The binder covered a stretch of β-sheet on bacterial S-ribosylhomocysteine lyase, together with neighboring loops and helices. This surface mixes aliphatic and aromatic side chains with several charged ones. The binder was a 67-residue minibinder with three helices and a long loop after the first. Nothing was measured experimentally; all structures and binding effects are computational predictions.

Target sequence: MNKIESFKINHLKLMPGIYVSRKDYLGNEVLTTFDLRITAPNREPVMNTAEVHAIEHLGATFLRNKLENEVIYFGPMGCRTGFYLILVGDKKSEDIVDLIKELFEFISNYEGEIPGQSAKDCGNYSDMNLSMAKFYSNKYLNVINNIKKENLIYPE

Starting binder sequence: MKKELSKEEFIKIVKKALKEMGYDDDHGILINIPFSPARQALMIRALIEVAEEEGYDTEKLKKQLKS

The two are predicted to dock like this:
Amino acid sequence: MNKIESFKINHLKLMPGIYVSRKDYLGNEVLTTFDLRITAPNREPVMNTAEVHAIEHLGATFLRNKLENEVIYFGPMGCRTGFYLILVGDKKSEDIVDLIKELFEFISNYEGEIPGQSAKDCGNYSDMNLSMAKFYSNKYLNVINNIKKENLIYPE
Amino acid sequence: MKKELSKEEFIKIVKKALKEMGYDDDHGILINIPFSPARQALMIRALIEVAEEEGYDTEKLKKQLKS
Repeated sequence: MNKIESFKINHLKLMPGIYVSRKDYLGNEVLTTFDLRITAPNREPVMNTAEVHAIEHLGATFLRNKLENEVIYFGPMGCRTGFYLILVGDKKSEDIVDLIKELFEFISNYEGEIPGQSAKDCGNYSDMNLSMAKFYSNKYLNVINNIKKENLIYPE
Repeated sequence: MKKELSKEEFIKIVKKALKEMGYDDDHGILINIPFSPARQALMIRALIEVAEEEGYDTEKLKKQLKS
């Protein structure tokens, strides 16, 4: 049984950051999968589902408006330490630093109802936790605003 | 089997593969199912199937899937 790509990463050393997880080629076209790692695995508290859900909805809204059909997927990791972002194009982590900064600034400054959080859509739970979404967004922005090589390249 | 692939056709193929996995991106809203490395492998398998139906060479995708 071959190991899945995620299991090959040294989670003991992984820092919050923006990483290229994999590239998948069809002819000259490429899907680039980014690992948007918000918390250090096993060394920091993970996000709870309410803030993950809030980031998911706000992030999807922002990315679709900014990139339209070139954003293929934006959604949480099962471990709740980050998000996957799949883009069309052969890109490096450096190429999307400004995009990711804009995305999390949008979330950290957001006010009002989260897209898709209507009574029709959401039932009786009033929460996606916007406050905790903003907390983790600001935490991640501290990393993005002081980005180093170890935040862009997977550790050994 | 070797066709030139436009960006627009590539996006269509990718979105069809995601839709076959149950990921719905109607009218620009992304994805309500958590993505995992195992689901990414399934996405690549679906992408291979759709690309082959459309006549594209998938050997790179198959190699990536095995690594």

Initially, Phe10 in binder helix 1 lay against target Leu26, Glu29, Val30, Leu31 and Val88, while binder Lys7 formed a salt bridge with target Glu70. The long loop ran past target Tyr73, and helices 2 and 3 covered target Arg22 to Leu26. All mutations were in the binder, and each candidate was compared with the reference, the best design up to that point.

The first candidate carried Leu5Ile, Ile31Ser and Phe35Met, and predicted binding was improved. Ile5 gave up target Leu26 but gained a backbone hydrogen bond to target Asn28. In the long loop, Ser31 made only marginal contact, and Met35 lost target Ile86 while keeping the backbone hydrogen bonds to target Tyr73 and Pro76. The added hydrogen bond may have helped, although no mutation was tested alone. This candidate became the reference.

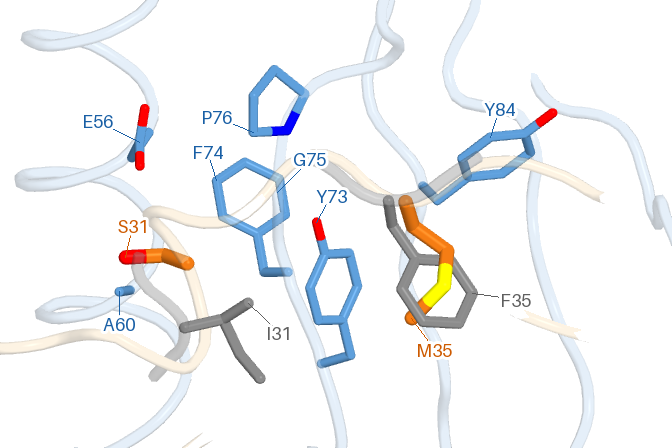
Phe35Met and Ile31Ser near target Glu56, Tyr73, Pro76 and Tyr84, with old side chains in gray, new ones in orange and target residues in blue. Each close-up shows one of several predicted models, with close polar atoms joined by dashes; the discussion ignores those that don't recur across predictions.

With Phe10Leu, Pro37Lys and Gln40Leu, the modelled interface deteriorated sharply. No reliable binding mode emerged. Leucine offers less surface than Phe10 and cannot reproduce the hydrogen bond from Gln40, in helix 2, to target Thr33; either loss may have mattered.

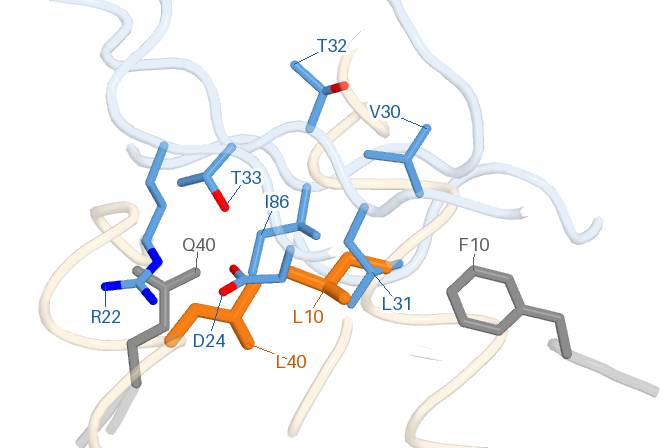
Phe10Leu and Gln40Leu near target Arg22, Leu31 and Thr33, with the variant overlaid on the earlier pose.

Phe10Gln, Val14Ala and Leu30Phe together underperformed badly in silico. Gln10 hydrogen-bonded to the backbone of target Glu29 but lost target Leu26 and Val88, suggesting that an amide suits this nonpolar patch poorly. Ala14 kept its partners and Phe30 reached new ones, but the Lys7 salt bridge disappeared.

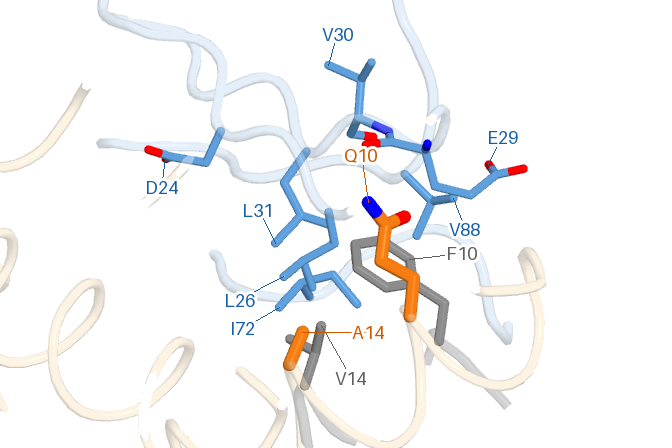
Phe10Gln and Val14Ala near target Leu26, Leu31, Ile72 and Val88.

The combination of Tyr23Thr, Leu30Lys, Ala51Arg and Asp57Val was predicted to destabilize the complex severely. Its placement was uncertain. Leu30 had rested on target Ile72 and Tyr73, and Ala51 on target Leu26, so the new charges plausibly disturbed nonpolar contacts.

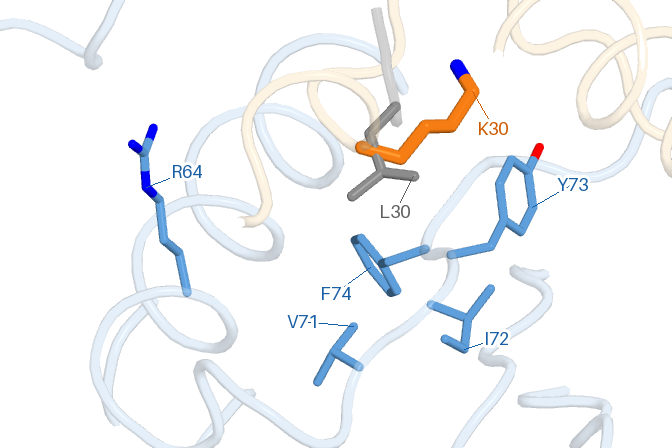
Leu30Lys near target Arg64, Ile72 and Tyr73.

Predicted binding was greatly reduced by Asp25Gln, Met43Tyr and Lys66Phe. The binder again could not be placed reliably. Met43, in helix 2, had only grazed target Leu31 and Ile86; a rigid ring may not have fitted there, but the contacts left the cause open.

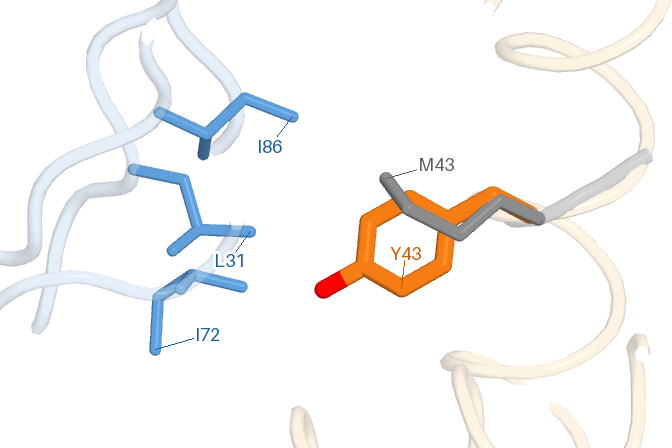
Met43Tyr near target Leu31, Ile72 and Ile86.

Val14Phe, Met35Val, Lys60Val and Lys66His caused a large deterioration of the modelled interface. Phe14 and Val60 gained no new partners. Val35 lost the backbone hydrogen bond to target Tyr73, perhaps because β-branching shifted the loop, and His66 lost the one to target Asn2.

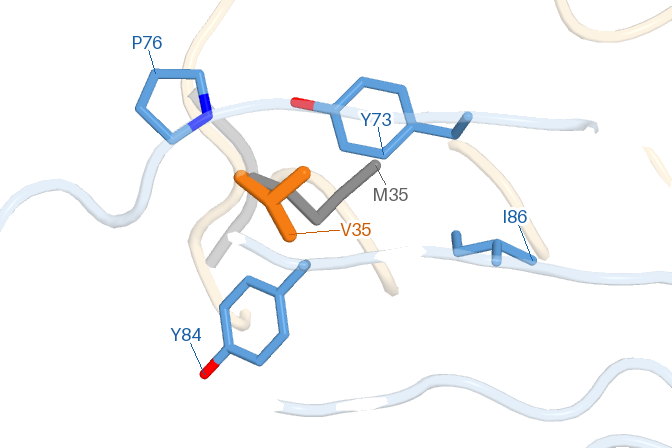
Met35Val near target Tyr73, Pro76 and Tyr84.

A candidate with Lys15Arg, Tyr23Met, Ile29Arg and Ser67Asn outperformed the reference in silico. Whereas Ile29 had made no stable contact, Arg29 lay against target His57 and hydrogen-bonded to the backbone of target Asp121. Its length and polar tip plausibly extended the interface, although its contribution was not isolated. Met23 still met target Tyr73, Asn67 made little contact, and Arg15 sat near the like charge of target Arg64. All four mutations were carried into the new reference.

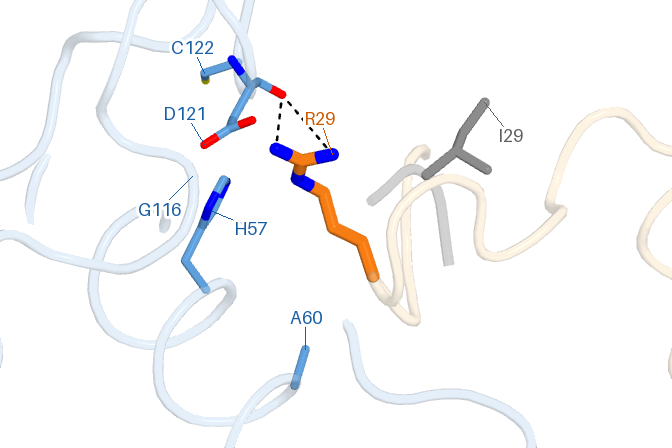
Ile29Arg near target His57 and Asp121, with the old binder overlaid on the new pose.

Lys7Ala, Leu61Val and Gln64Asn reduced predicted binding markedly. Ala7 lost the salt bridge to target Glu70 and the contact with target Val88. In helix 3, the shorter Val61 largely withdrew from target Asp24 to Leu26. A new hydrogen bond from Asn64 to target Asp24 apparently did not compensate.

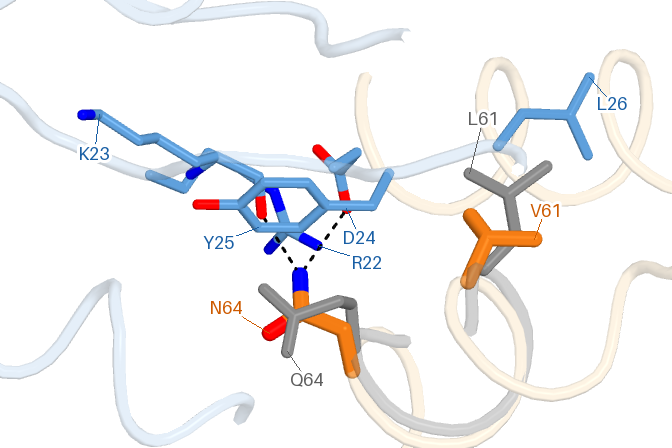
Gln64Asn and Leu61Val near target Lys23, Asp24, Tyr25 and Leu26.

With Phe10Ala, Leu30Ser, Gln40Leu and Gln64Arg, the complex was predicted to be strongly destabilized. Ala10 retained only target Glu29, Ser30 largely vacated the site formed by target Ala60, Arg64, Val71, Tyr73 and Phe74, and Leu40 lost its hydrogen bond. The binder's new Arg64 formed salt bridges with target Glu5 and Asp24, but the lost packing probably outweighed them.

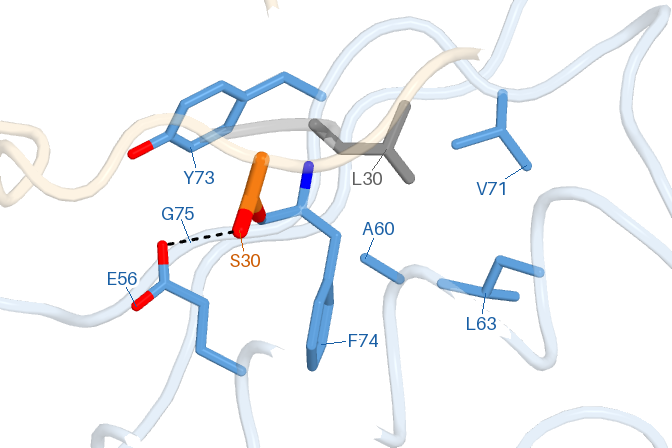
Leu30Ser near target Ala60, Val71, Tyr73 and Phe74.

Lys7Arg, Phe10Glu and Pro34Ile substantially underperformed in silico. No dependable pose resulted. A carboxylate at position 10 would face nonpolar residues and acidic target Glu29, a likely mismatch, while Ile34 replaced a proline that had lain on target Pro76.

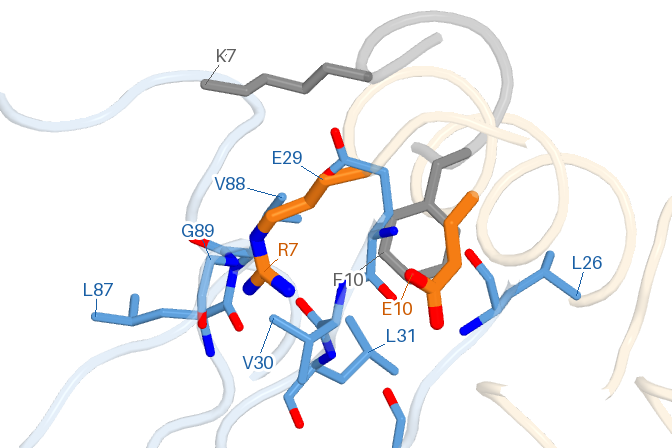
Phe10Glu and Lys7Arg near target Glu29, Leu31 and Val88, with the variant overlaid on the earlier pose.

For Lys7Asn, Phe10Leu, Arg29Glu and Leu30Val, predicted binding was reduced. Leu10 kept all of the phenylalanine's partners except target Val30, suggesting that leucine can partly fill this site. However, Asn7 lost the salt bridge, Glu29 of the binder lost the hydrogen bond to target Asp121, and binder Val30 made almost no contact.

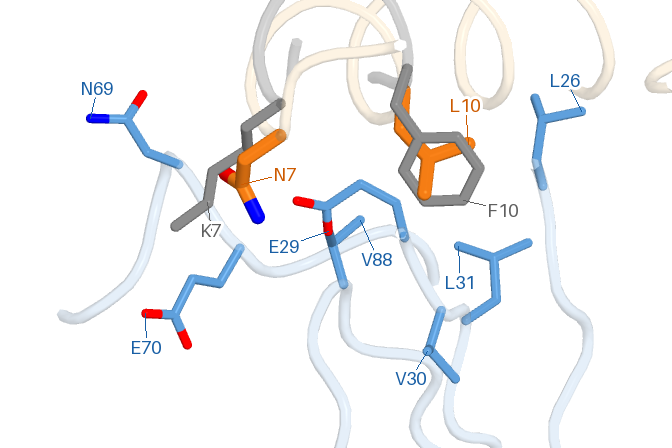
Phe10Leu and Lys7Asn near target Leu26, Val30, Glu70 and Val88.

The modelled interface deteriorated considerably with Ile5Ala, Arg29Leu, Ile44Val and Ala51Phe. Ala5 and Phe51 made no lasting contact, and Val44 loosened from target Asp24. Leu29, lacking a polar tip, exchanged target His57 and Asp121 for target Arg64. These scattered losses probably added up.

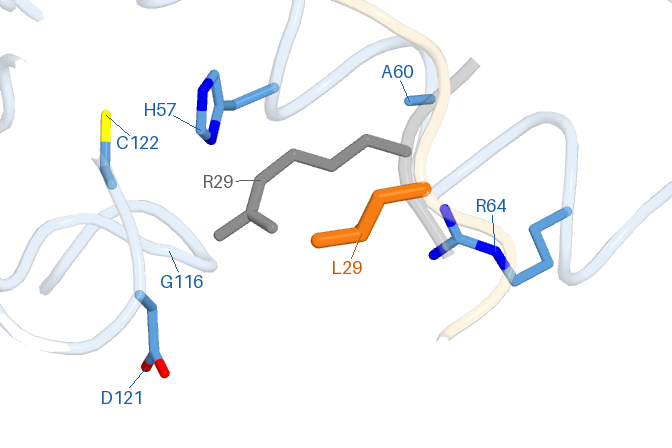
Arg29Leu near target His57, Arg64 and Asp121.

Ile5Tyr, Lys7His, Ile11Tyr and Leu30Val were predicted to destabilize the complex greatly. Tyr5 preserved the isoleucine's contacts, and Tyr11 traded target Val88 for new partners, including a hydrogen bond to the backbone of target Val71. His7 lost the salt bridge, and the valine at position 30, probably too short, kept only target Ala60 and Val71.

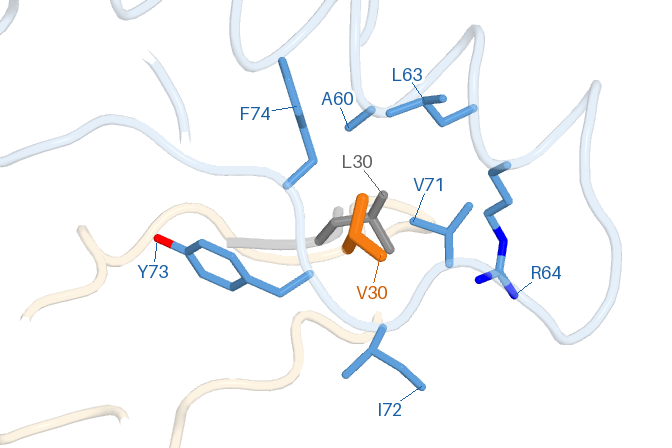
Leu30Val near target Ala60, Val71, Tyr73 and Phe74.

Glu4Gln, Ile5Tyr and Leu18Arg left predicted binding much reduced. Gln4 remained peripheral, Tyr5 no longer packed against target Leu26 or Glu29, and Arg18 hydrogen-bonded to the backbone of target Ile72. Placing a charge against that nonpolar residue may have been costly, but these modest changes did not explain so large a decline.

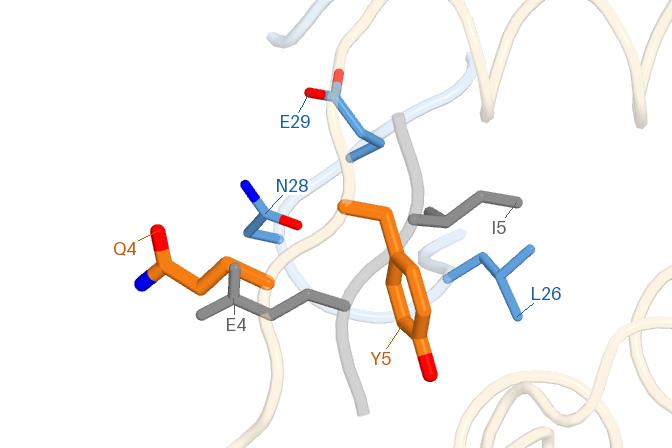
Ile5Tyr and Glu4Gln near target Leu26, Asn28 and Glu29.

The candidate bearing Arg15Val, Leu30Ala, Ile44Leu and Leu47Gly fell far below the reference in silico. Its position on the target was unresolved. Ala30 would leave the leucine's site mostly empty, and Gly47 may have weakened helix 2.

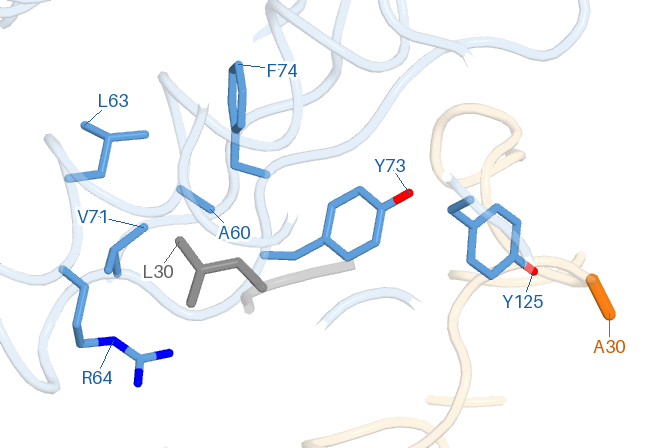
Leu30Ala near target Ala60, Val71, Tyr73 and Phe74, with the variant overlaid on the earlier pose.

With Leu18Gly, Asp25Leu, Ile33Phe and Leu61Ile, the modelled interface deteriorated. Leu25 replaced a salt bridge to target Arg64 with a backbone hydrogen bond, and Ile61 lost target Leu26, both plausible costs. Phe33 kept the backbone hydrogen bond to target Tyr73, while Gly18 made no persistent contact.

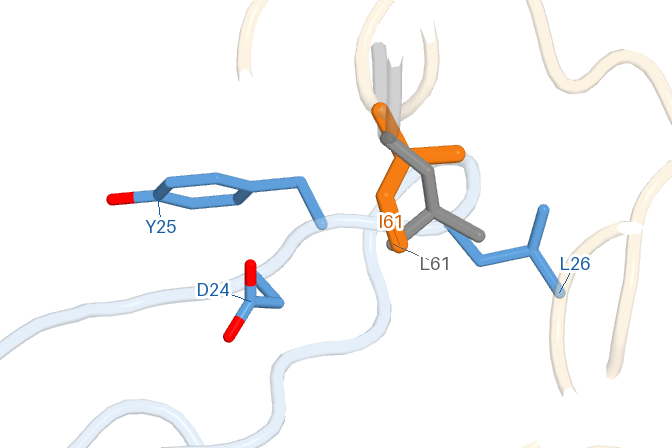
Leu61Ile near target Asp24, Tyr25 and Leu26.

The best design overall combined Leu5Ile, Ile31Ser and Phe35Met with Lys15Arg, Tyr23Met, Ile29Arg and Ser67Asn. It outperformed the starting binder in silico, and its interface was predicted with confidence.

Final binder sequence: MKKEISKEEFIKIVRKALKEMGMDDDHGRLSNIPMSPARQALMIRALIEVAEEEGYDTEKLKKQLKN

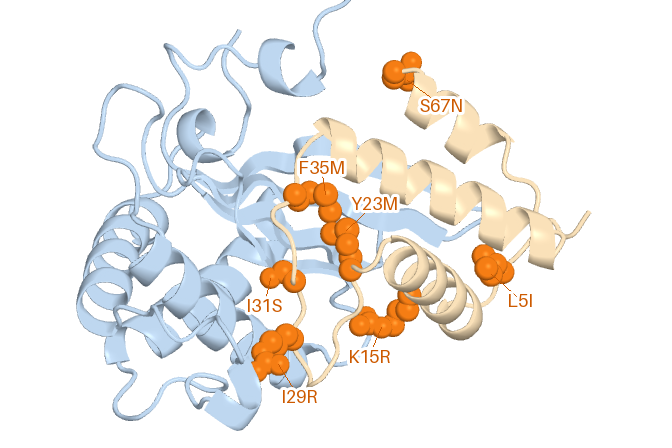
The final complex, with the target in pale blue, the binder in pale orange and side chains that differ from the start as orange spheres.

Because mutations always came in groups, individual preferences remain inferences. The predictions favored nonpolar anchors at three binder positions: phenylalanine at 10 on the patch around target Leu31 and Val88, leucine at 30 between target Ala60 and Phe74, and leucine at 61 against target Asp24 to Leu26. They also favored backbone hydrogen bonds from binder positions 5, 33 and 35 to target Asn28, Tyr73 and Pro76. The preferred polar partners were binder Lys7 for target Glu70, Asp25 for target Arg64, Arg29 for target His57 and Asp121, and Gln40 for target Thr33. The predictions argued against shrinking the anchors, making positions 10 or 30 polar, or giving up established salt bridges; new polar contacts elsewhere did not make up for such losses.